Client: The target is the HTH-type transcriptional regulator SarX from Staphylococcus aureus: MNTEKLETLLGFYKQYKALSEYIDKKYKLSLNDLAVLDLTMKHCKDEKVLMQSFLKTAMDELDLSRTKLLVSIRRLIEKERLSKVRSSKDERKIYIYLNNDDISKFNALFEDVEQFLNI

The starting antibody Fv is: VH: QVQLVQSGAEVKKPGASVKVSCKASGYTFNLIQINWMRQAPGQGLEWMGWISGYFGRATYADKFQGRVTFTLDTSISTAYMELSRLRSDDTAVYYCARPASIGSPPGAGFAIWGQGTLVTVSS VL: DVVMTQSPLSLPVTLGQPASISCRSSQSLVNPLGKNVLHWYLQKPGQSPQLLIYLASNRASGVPDRFSGSGSGTDFTLKISRVEAEDVGVYYCMQTLQIPPTFGQGTKLEIK

Modelled complex:
């Protein structure tokens, strides 16, 4: 690998580290949380989605363990960036969704990330 | 190597619209924001807004909201700025600019600028 | 909006002498990582702006080492240790911490 390619790879590494620190300091979120949140916008924006169905999708698309995904989902709900509701018919079933405030916070967060990364 | 090449100068009448192109060359990756600035004759620089390469979504400065539209044609690596309902005080050189690369330090400013496009609005 | 104020607005300098340009912002430009998100540009006559200094103190690629940037928070300085004829033009500071990004008024450097 020539010196320019290695310098480019190290530049990406430094940018990921900087983003991770920025998001942690400003939002108290991890990069996994950002990935999970982006996926919720793709799958949960327009309707409620069964938690177990979302987990299967997220494990496949993000290559993250169920445990890591549950940690992220819990944190996003605690931070009021993702919403849940129990089924009125079967209280063991949990749905996740994005309300208007969640969507507004999503847009603000990702615009800030975009400005931070210059993308 | 990475260059932004803008369309040529334009002369317009008040009330018309202008569409300035900004073609990127010399790179293989297009997930970089394009910012638009303008500079009236003898005046300083003014940010007009930007379009996200990643989201395809534009953000406009308040004073241009409703009159300016940014678009991308990724198939030809070209960004466009269209300004409508032109007034004489829209006479300016219009610039597109972008950060150096995705691997650049975050928040590193605009390293690459187009050559500028003079738009003259006269009655 | 963050207001950026440059001084002086006109800077006549004798060749080979130092020059200094001040930029003050109406708000702190320090981001959550402790970086000052302030940049310096030179616009030579008839040309596009060119990035000189990014994040207060880092020289852009190809910029001679006679250019240096310093400062933090709200007060920033661009210094040219020995002015050359090719340094003539208008110098702008710009912040990109807050939307909208904003520029200073410009400082016109001329050789007297």
């Amino acid at each position: 690998m020539n010196t320019e390619k290695l310098e480019t790879l190290l530049g990406f590494y430094k940018q990921y580290k900087a983003l991770s620190e920025y998001i942690d300091k400003k939002y108290k979120l991890s990069l996994n949380d950002l990935a999970v949140l982006d996926l919720t916008m793709k799958h949960c924006k327009d309707e409620k989605v069964l938690m177990q169905s979302f987990l299967k999708t997220a494990m496949d698309e993000l290559d993250l363990s169920r445990t890591k995904l549950l940690v992220s989902i819990r944190r996003l709900i605690e931070k009021e960036r993702l919403s849940k509701v129990r089924s009125s018919k079967d209280e063991r079933k949990i749905y996740i969704y994005l309300n208007n405030d969640d969507i507004s916070k999503f847009n603000a967060l990702f615009e800030d990330v975009e400005q931070f990364l210059n993308i | 190597q990475v260059q932004l090449v803008q369309s040529g100068a334009e002369v317009k009448k008040p009330g018309a619209s202008v569409k300035v192109s900004c073609k990127a060359s010399g790179y293989t990756f297009n997930l970089i924001q394009i910012n638009w600035m303008r500079q009236a004759p003898g005046q300083g620089l003014e940010w007009m807004g930007w379009i996200s390469g990643y989201f395809g979504r534009a953000t406009y400065a308040d004073k241009f909201q409703g009159r300016v539209t940014f678009t991308l044609d990724t198939s030809i690596s070209t960004a466009y700025m269209e300004l409508s309902r032109l007034r004489s005080d829209d006479t300016a050189v219009y610039y597109c600019a972008r950060p150096a690369s995705i691997g650049s330090p975050p928040g590193a400013g605009f390293a690459i600028w187009g050559q500028g496009t003079l738009v003259t609005v006269s009655s | 909006d963050v207001v950026m104020t440059q001084s002086p607005l006109s800077l006549p300098v004798t060749l080979g002498q130092p020059a200094s340009i001040s930029c003050r912002s109406s708000q702190s430009l320090v981001n959550p990582l402790g970086k000052n998100v302030l940049h310096w540009y030179l616009q030579k006559p008839g040309q596009s702006p060119q990035l000189l200094i990014y994040l207060a103190s880092n020289r852009a690629s190809g910029v001679p080492d006679r250019f240096s940037g310093s400062g933090s928070g709200t007060d920033f300085t661009l210094k040219i240790s020995r002015v050359e004829a090719e340094d003539v033009g208008v110098y702008y500071c710009m912040q990109t911490l807050q939307i909208p990004p904003t520029f200073g008024q410009g400082t016109k450097l001329e050789i007297k």

Consultant: However plausible, the structures and binding effects described here are predictions, not measurements.

Client: Numbering each chain sequentially, with H: and L: marking the binder's heavy and light chains and target residues unprefixed, is binding impaired by H:Tyr54→Phe?

Consultant: Not at all; predicted binding is greatly enhanced, and this mutant becomes the running best. In CDR-H2, tyrosine rests against Ile119, while phenylalanine reaches both Ile119 and Phe12. Shedding the hydroxyl probably suits these nonpolar neighbours. Elsewhere, H:Leu31 meets Phe12 and H:Arg57 forms a salt bridge with Glu114.

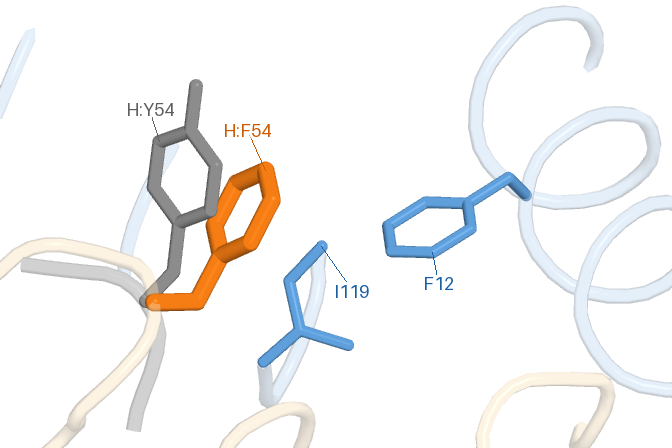
H:Tyr54→Phe is shown with the old side chain gray, the new one orange, and target residues Phe12 and Ile119 blue. The close-ups each come from a single predicted structure, whose polar contacts are dashed; the discussion ignores those that don't recur across predictions.

Client: If the running best acquires H:Pro99→Arg + H:Ile102→Leu + L:Gln98→Glu, which direction does binding move?

Consultant: Probably nowhere; the prediction stays flat, so these are not kept. In CDR-H3, arginine retains proline's contact with Asn118 and adds hydrogen bonds to Gln15 and the Leu117 backbone. Leucine reproduces isoleucine's contacts, and L:Glu98 only grazes Gln115, as glutamine does.

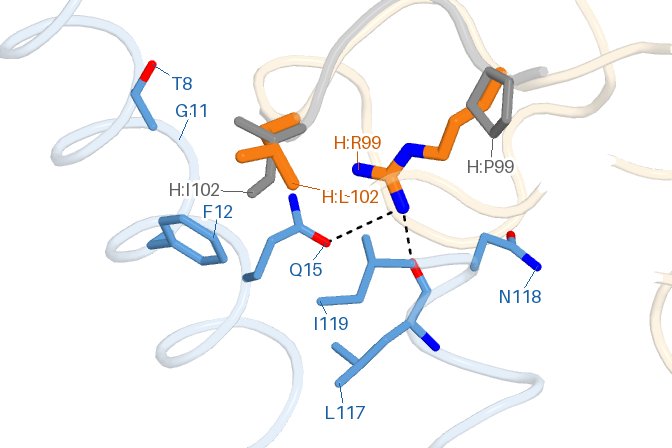
H:Pro99→Arg + H:Ile102→Leu appear with Gly11, Phe12, Gln15, Leu117 and Asn118.

Client: Does L:Thr96→Gln cost us anything in binding?

Consultant: No cost; modelled binding holds, and the running best is unchanged. Both residues hydrogen-bond to Gln115 through the CDR-L3 backbone, which may be why the side-chain swap matters little.

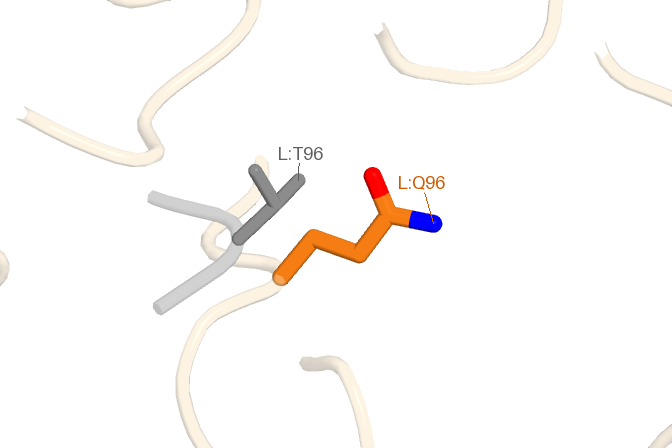
L:Thr96→Gln is shown with no target residue near enough to draw.

Client: Explain briefly how L:Gln98→Thr changes binding.

Consultant: It erodes predicted binding, so glutamine stays. Either residue at this CDR-L3 position merely brushes Gln115, offering no local explanation. Farther away, H:Phe54 loses Phe12, which might contribute.

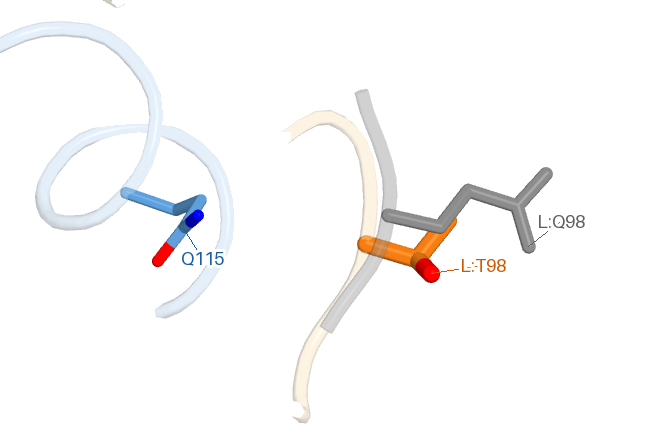
L:Gln98→Thr appears beside Gln115.

Client: Can you tell me how binding shifts, if at all, with H:Thr28→Gln + H:Gly103→Ser + L:Leu33→His?

Consultant: It shifts downward in the prediction, and the mutant is dropped. In CDR-L1, leucine lies against Glu21, Tyr22 and Phe116. Histidine keeps the first two, bonds to their backbones and reaches Lys25, but gives up Phe116. H:Gln28 gains a hydrogen bond to Thr8, while H:Ser103 hardly meets the target. Lost hydrophobic packing may outweigh the new bonds, though no single substitution can be blamed.

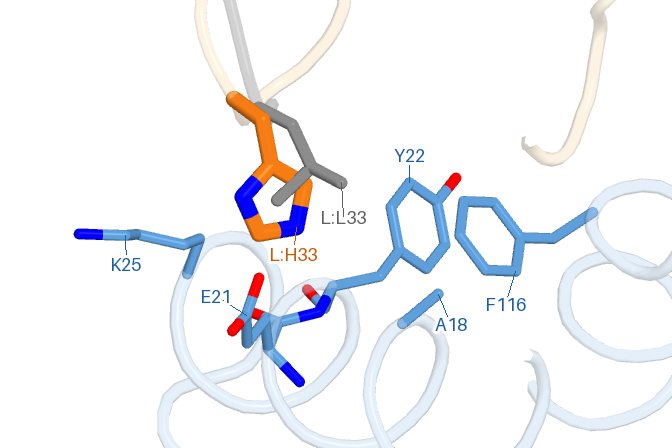
L:Leu33→His is drawn with Ala18, Glu21, Tyr22, Lys25 and Phe116.

Client: Is binding impaired by H:Gly109→Gln?

Consultant: Yes, it is predicted to be impaired, so glycine remains. This CDR-H3 glycine has no stable contact, whereas glutamine touches Asn118 and hydrogen-bonds to the Gln115 and Leu117 backbones. However, H:Leu31 and H:Phe54 both leave Phe12. Although H:Phe29 moves in, accommodating glutamine seems to disturb a better arrangement.

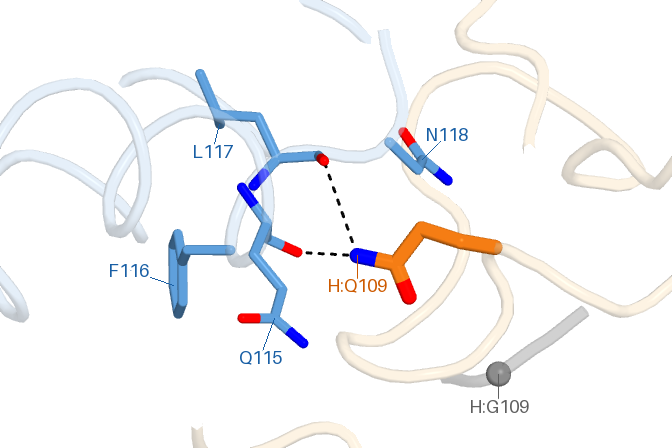
H:Gly109→Gln appears with Gln115, Phe116, Leu117 and Asn118.

Client: Suppose the running best acquires H:Tyr27→Ser. Which way does binding move?

Consultant: Probably nowhere; computed binding stays level, and tyrosine is retained. Both residues only skim Glu4 from CDR-H1, suggesting that the ring contributes little in this design.

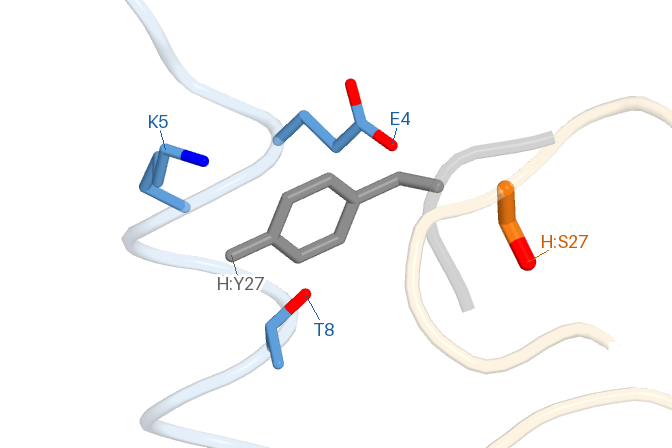
H:Tyr27→Ser is shown near Glu4, Lys5 and Thr8.

Client: Does H:Gly103→Tyr cost us any binding?

Consultant: Probably yes; the prediction leans toward a loss, so it is set aside. Glycine in CDR-H3 scarcely reaches Gly11 and Lys14. Tyrosine lies across both, plus Glu7 and Leu10, and bonds to the Glu7 backbone. Yet H:Ile102 loses Phe12 and H:Ser104 loses its backbone bond to Gln15, so the bulky ring may displace its neighbours.

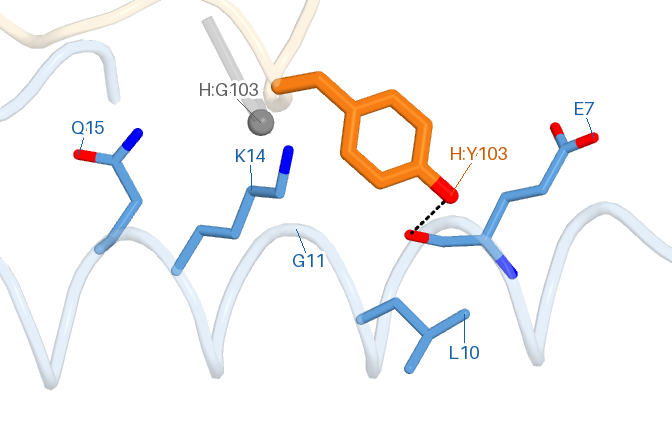
H:Gly103→Tyr is drawn with Glu7, Leu10, Gly11, Lys14 and Gln15.

Client: How does H:Ile32→Ala + H:Gln33→Tyr + H:Trp50→Lys change binding?

Consultant: It leaves expected binding as is, and the running best stands. In CDR-H1, alanine stays as peripheral as isoleucine, while tyrosine extends glutamine's Asn118 contact to Leu117 and Ile119 and bonds to the Glu114 backbone. In CDR-H2, lysine trades tryptophan's packing against Glu114 for a hydrogen bond to Gln115. Gains and losses may cancel.

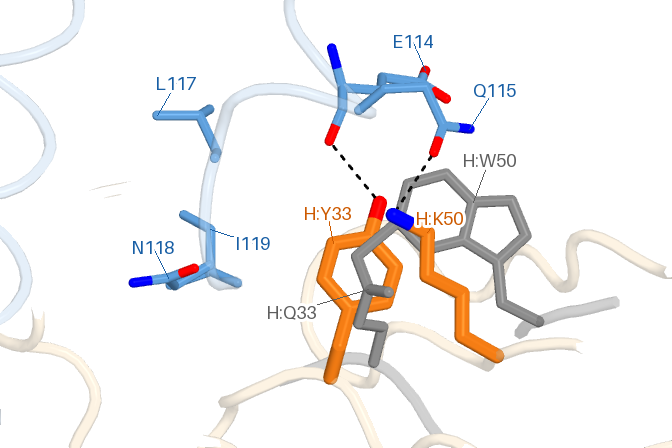
H:Gln33→Tyr + H:Trp50→Lys appear with Glu114, Gln115, Leu117, Asn118 and Ile119.

Client: Could you say how binding shifts, if at all, with H:Ile32→Leu?

Consultant: It shifts upward in the prediction, making this the running best. Isoleucine only grazes Asn118 and Ile119, whereas leucine settles against Asn118, and neighbouring H:Gln33 gains a backbone-to-backbone hydrogen bond with that residue. Moving the side-chain branch farther from the backbone plausibly improves the fit without adding bulk.

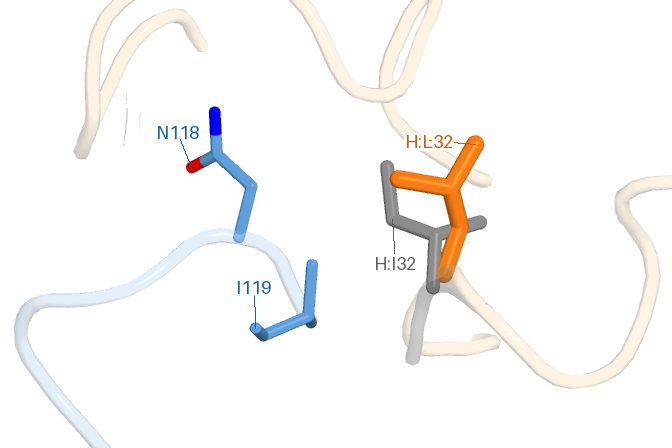
H:Ile32→Leu is shown beside Asn118 and Ile119.

Client: Is binding impaired by H:Pro99→Arg alone?

Consultant: No, modelled binding is preserved, though the running best keeps proline. Proline simply rests on Asn118; arginine hydrogen-bonds to Gln15, Asn118 and the Leu117 backbone, and touches Ile119. Those bonds may only repay the cost of immobilising a flexible, charged side chain and stripping away its water.

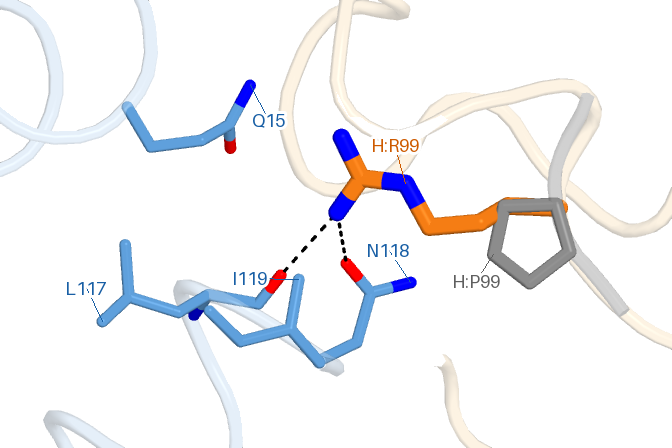
H:Pro99→Arg is drawn with Gln15, Leu117, Asn118 and Ile119.

Client: If the running best takes on H:Leu31→Asn, where does binding go?

Consultant: Downward, the prediction says, so this mutant is discarded. Leucine in CDR-H1 contacts Phe12, while asparagine only brushes Ile119. A polar residue may suit this nonpolar neighbourhood poorly. The loop's other contacts change too, clouding the cause: H:Phe29 takes up Phe12, and H:Tyr27 leaves Glu4, Lys5 and Thr8.

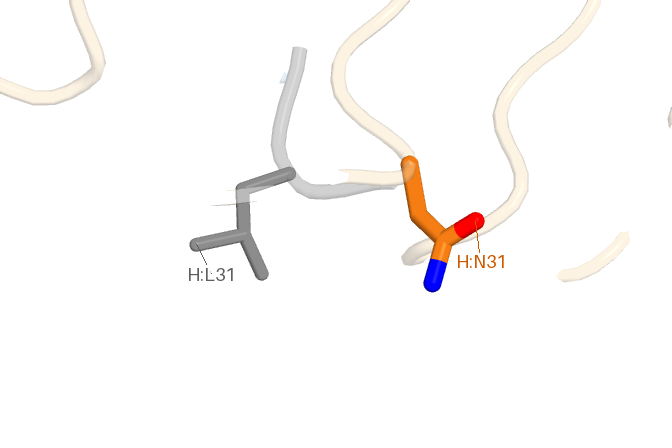
H:Leu31→Asn appears with no target residue close enough to show.

Client: Does H:Pro105→His cost us anything?

Consultant: Yes, some predicted binding is lost, and proline stays. Its backbone hydrogen-bonds to Asn118, whereas histidine makes no lasting contact, and H:Leu32 also loses Asn118. Proline's rigid ring probably holds CDR-H3 in a shape that presents the backbone to the target.

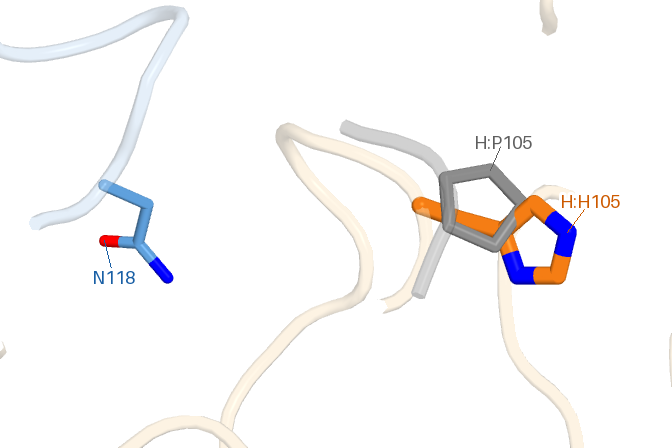
H:Pro105→His is shown with Asn118.

Client: Explain briefly how H:Leu31→Val + H:Pro99→Arg + H:Gly107→Asn changes binding.

Consultant: It boosts predicted binding slightly, and all three enter the running best. In CDR-H3, asparagine keeps glycine's backbone bond to Asn118, adds bonds to the Gln115 and Phe116 backbones, and leans on Phe116. Arginine again bonds to Gln15 and the Leu117 backbone. Valine gives up leucine's Phe12 contact, but H:Phe29 covers Phe12 and Thr8. Since arginine alone makes little difference, the gain presumably needs at least one of the other substitutions.

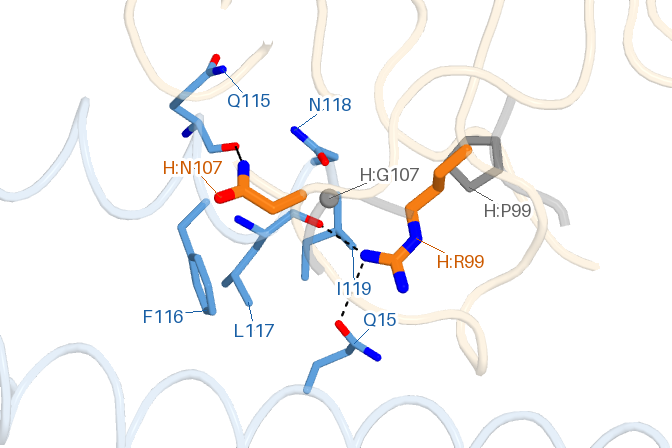
H:Pro99→Arg + H:Gly107→Asn appear with Gln15 and the stretch from Gln115 to Ile119.

Client: Can you tell me whether binding shifts with H:Phe54→Tyr + H:Ile102→Pro + L:Pro101→Asn?

Consultant: It doesn't shift appreciably in the prediction, so none is adopted. Tyrosine keeps Ile119 but loses Phe12. H:Pro102 retains Phe12 and the backbone bond to Gln15, while losing Thr8 and Gly11. In CDR-L3, asparagine turns a faint contact with Gln115 into a hydrogen bond. That bond and new ones from H:Gln33 and H:Trp50 may offset the lost packing.

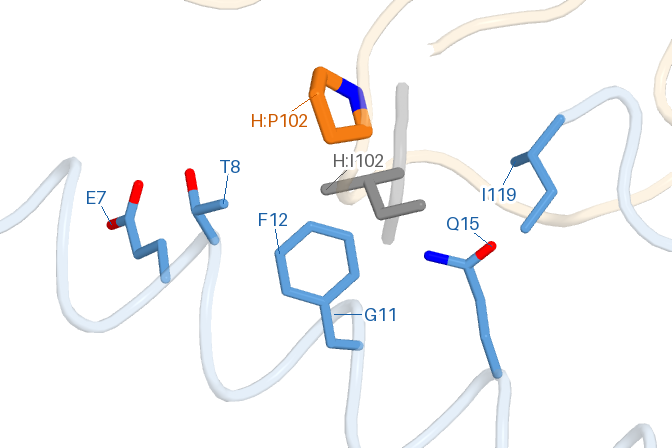
H:Ile102→Pro is drawn with Glu7, Thr8, Gly11, Phe12, Gln15 and Ile119.

Client: Which design is best overall?

Consultant: The one carrying H:Leu31→Val + H:Ile32→Leu + H:Tyr54→Phe + H:Pro99→Arg + H:Gly107→Asn. It is predicted to bind far better than the start, with moderate confidence in the modelled interface.

Its sequence is: VH: QVQLVQSGAEVKKPGASVKVSCKASGYTFNVLQINWMRQAPGQGLEWMGWISGFFGRATYADKFQGRVTFTLDTSISTAYMELSRLRSDDTAVYYCARRASIGSPPNAGFAIWGQGTLVTVSS VL: DVVMTQSPLSLPVTLGQPASISCRSSQSLVNPLGKNVLHWYLQKPGQSPQLLIYLASNRASGVPDRFSGSGSGTDFTLKISRVEAEDVGVYYCMQTLQIPPTFGQGTKLEIK

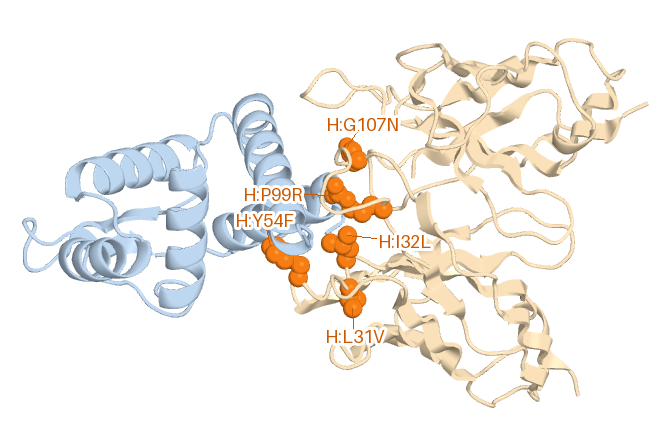
The whole final complex shows the target pale blue, the binder pale orange, and side chains that differ from the start as orange spheres.

Client: What does SarX want from a binder?

Consultant: The predictions favor nonpolar side chains around Phe12 and Ile119. H:Phe54 and H:Leu32 have the clearest support, with H:Phe29 and H:Ile102 completing the cover. They also favor keeping hydrophobic L:Leu33 against Tyr22 and Phe116, though that evidence comes from a combined mutant.

Around this packing, the favored design pairs positive H:Arg57 with Glu114, and uses H:Arg99 and H:Asn107 to hydrogen-bond to Gln15 and the backbone from Gln115 to Leu117.

The predictions favor preserving H:Pro105, H:Gly109 and probably H:Gly103, apparently for loop shape, and avoiding H:Leu31→Asn and L:Gln98→Thr. Extra hydrogen bonds or bulk often bring no predicted gain, particularly when existing packing on Phe12 or Phe116 is given up.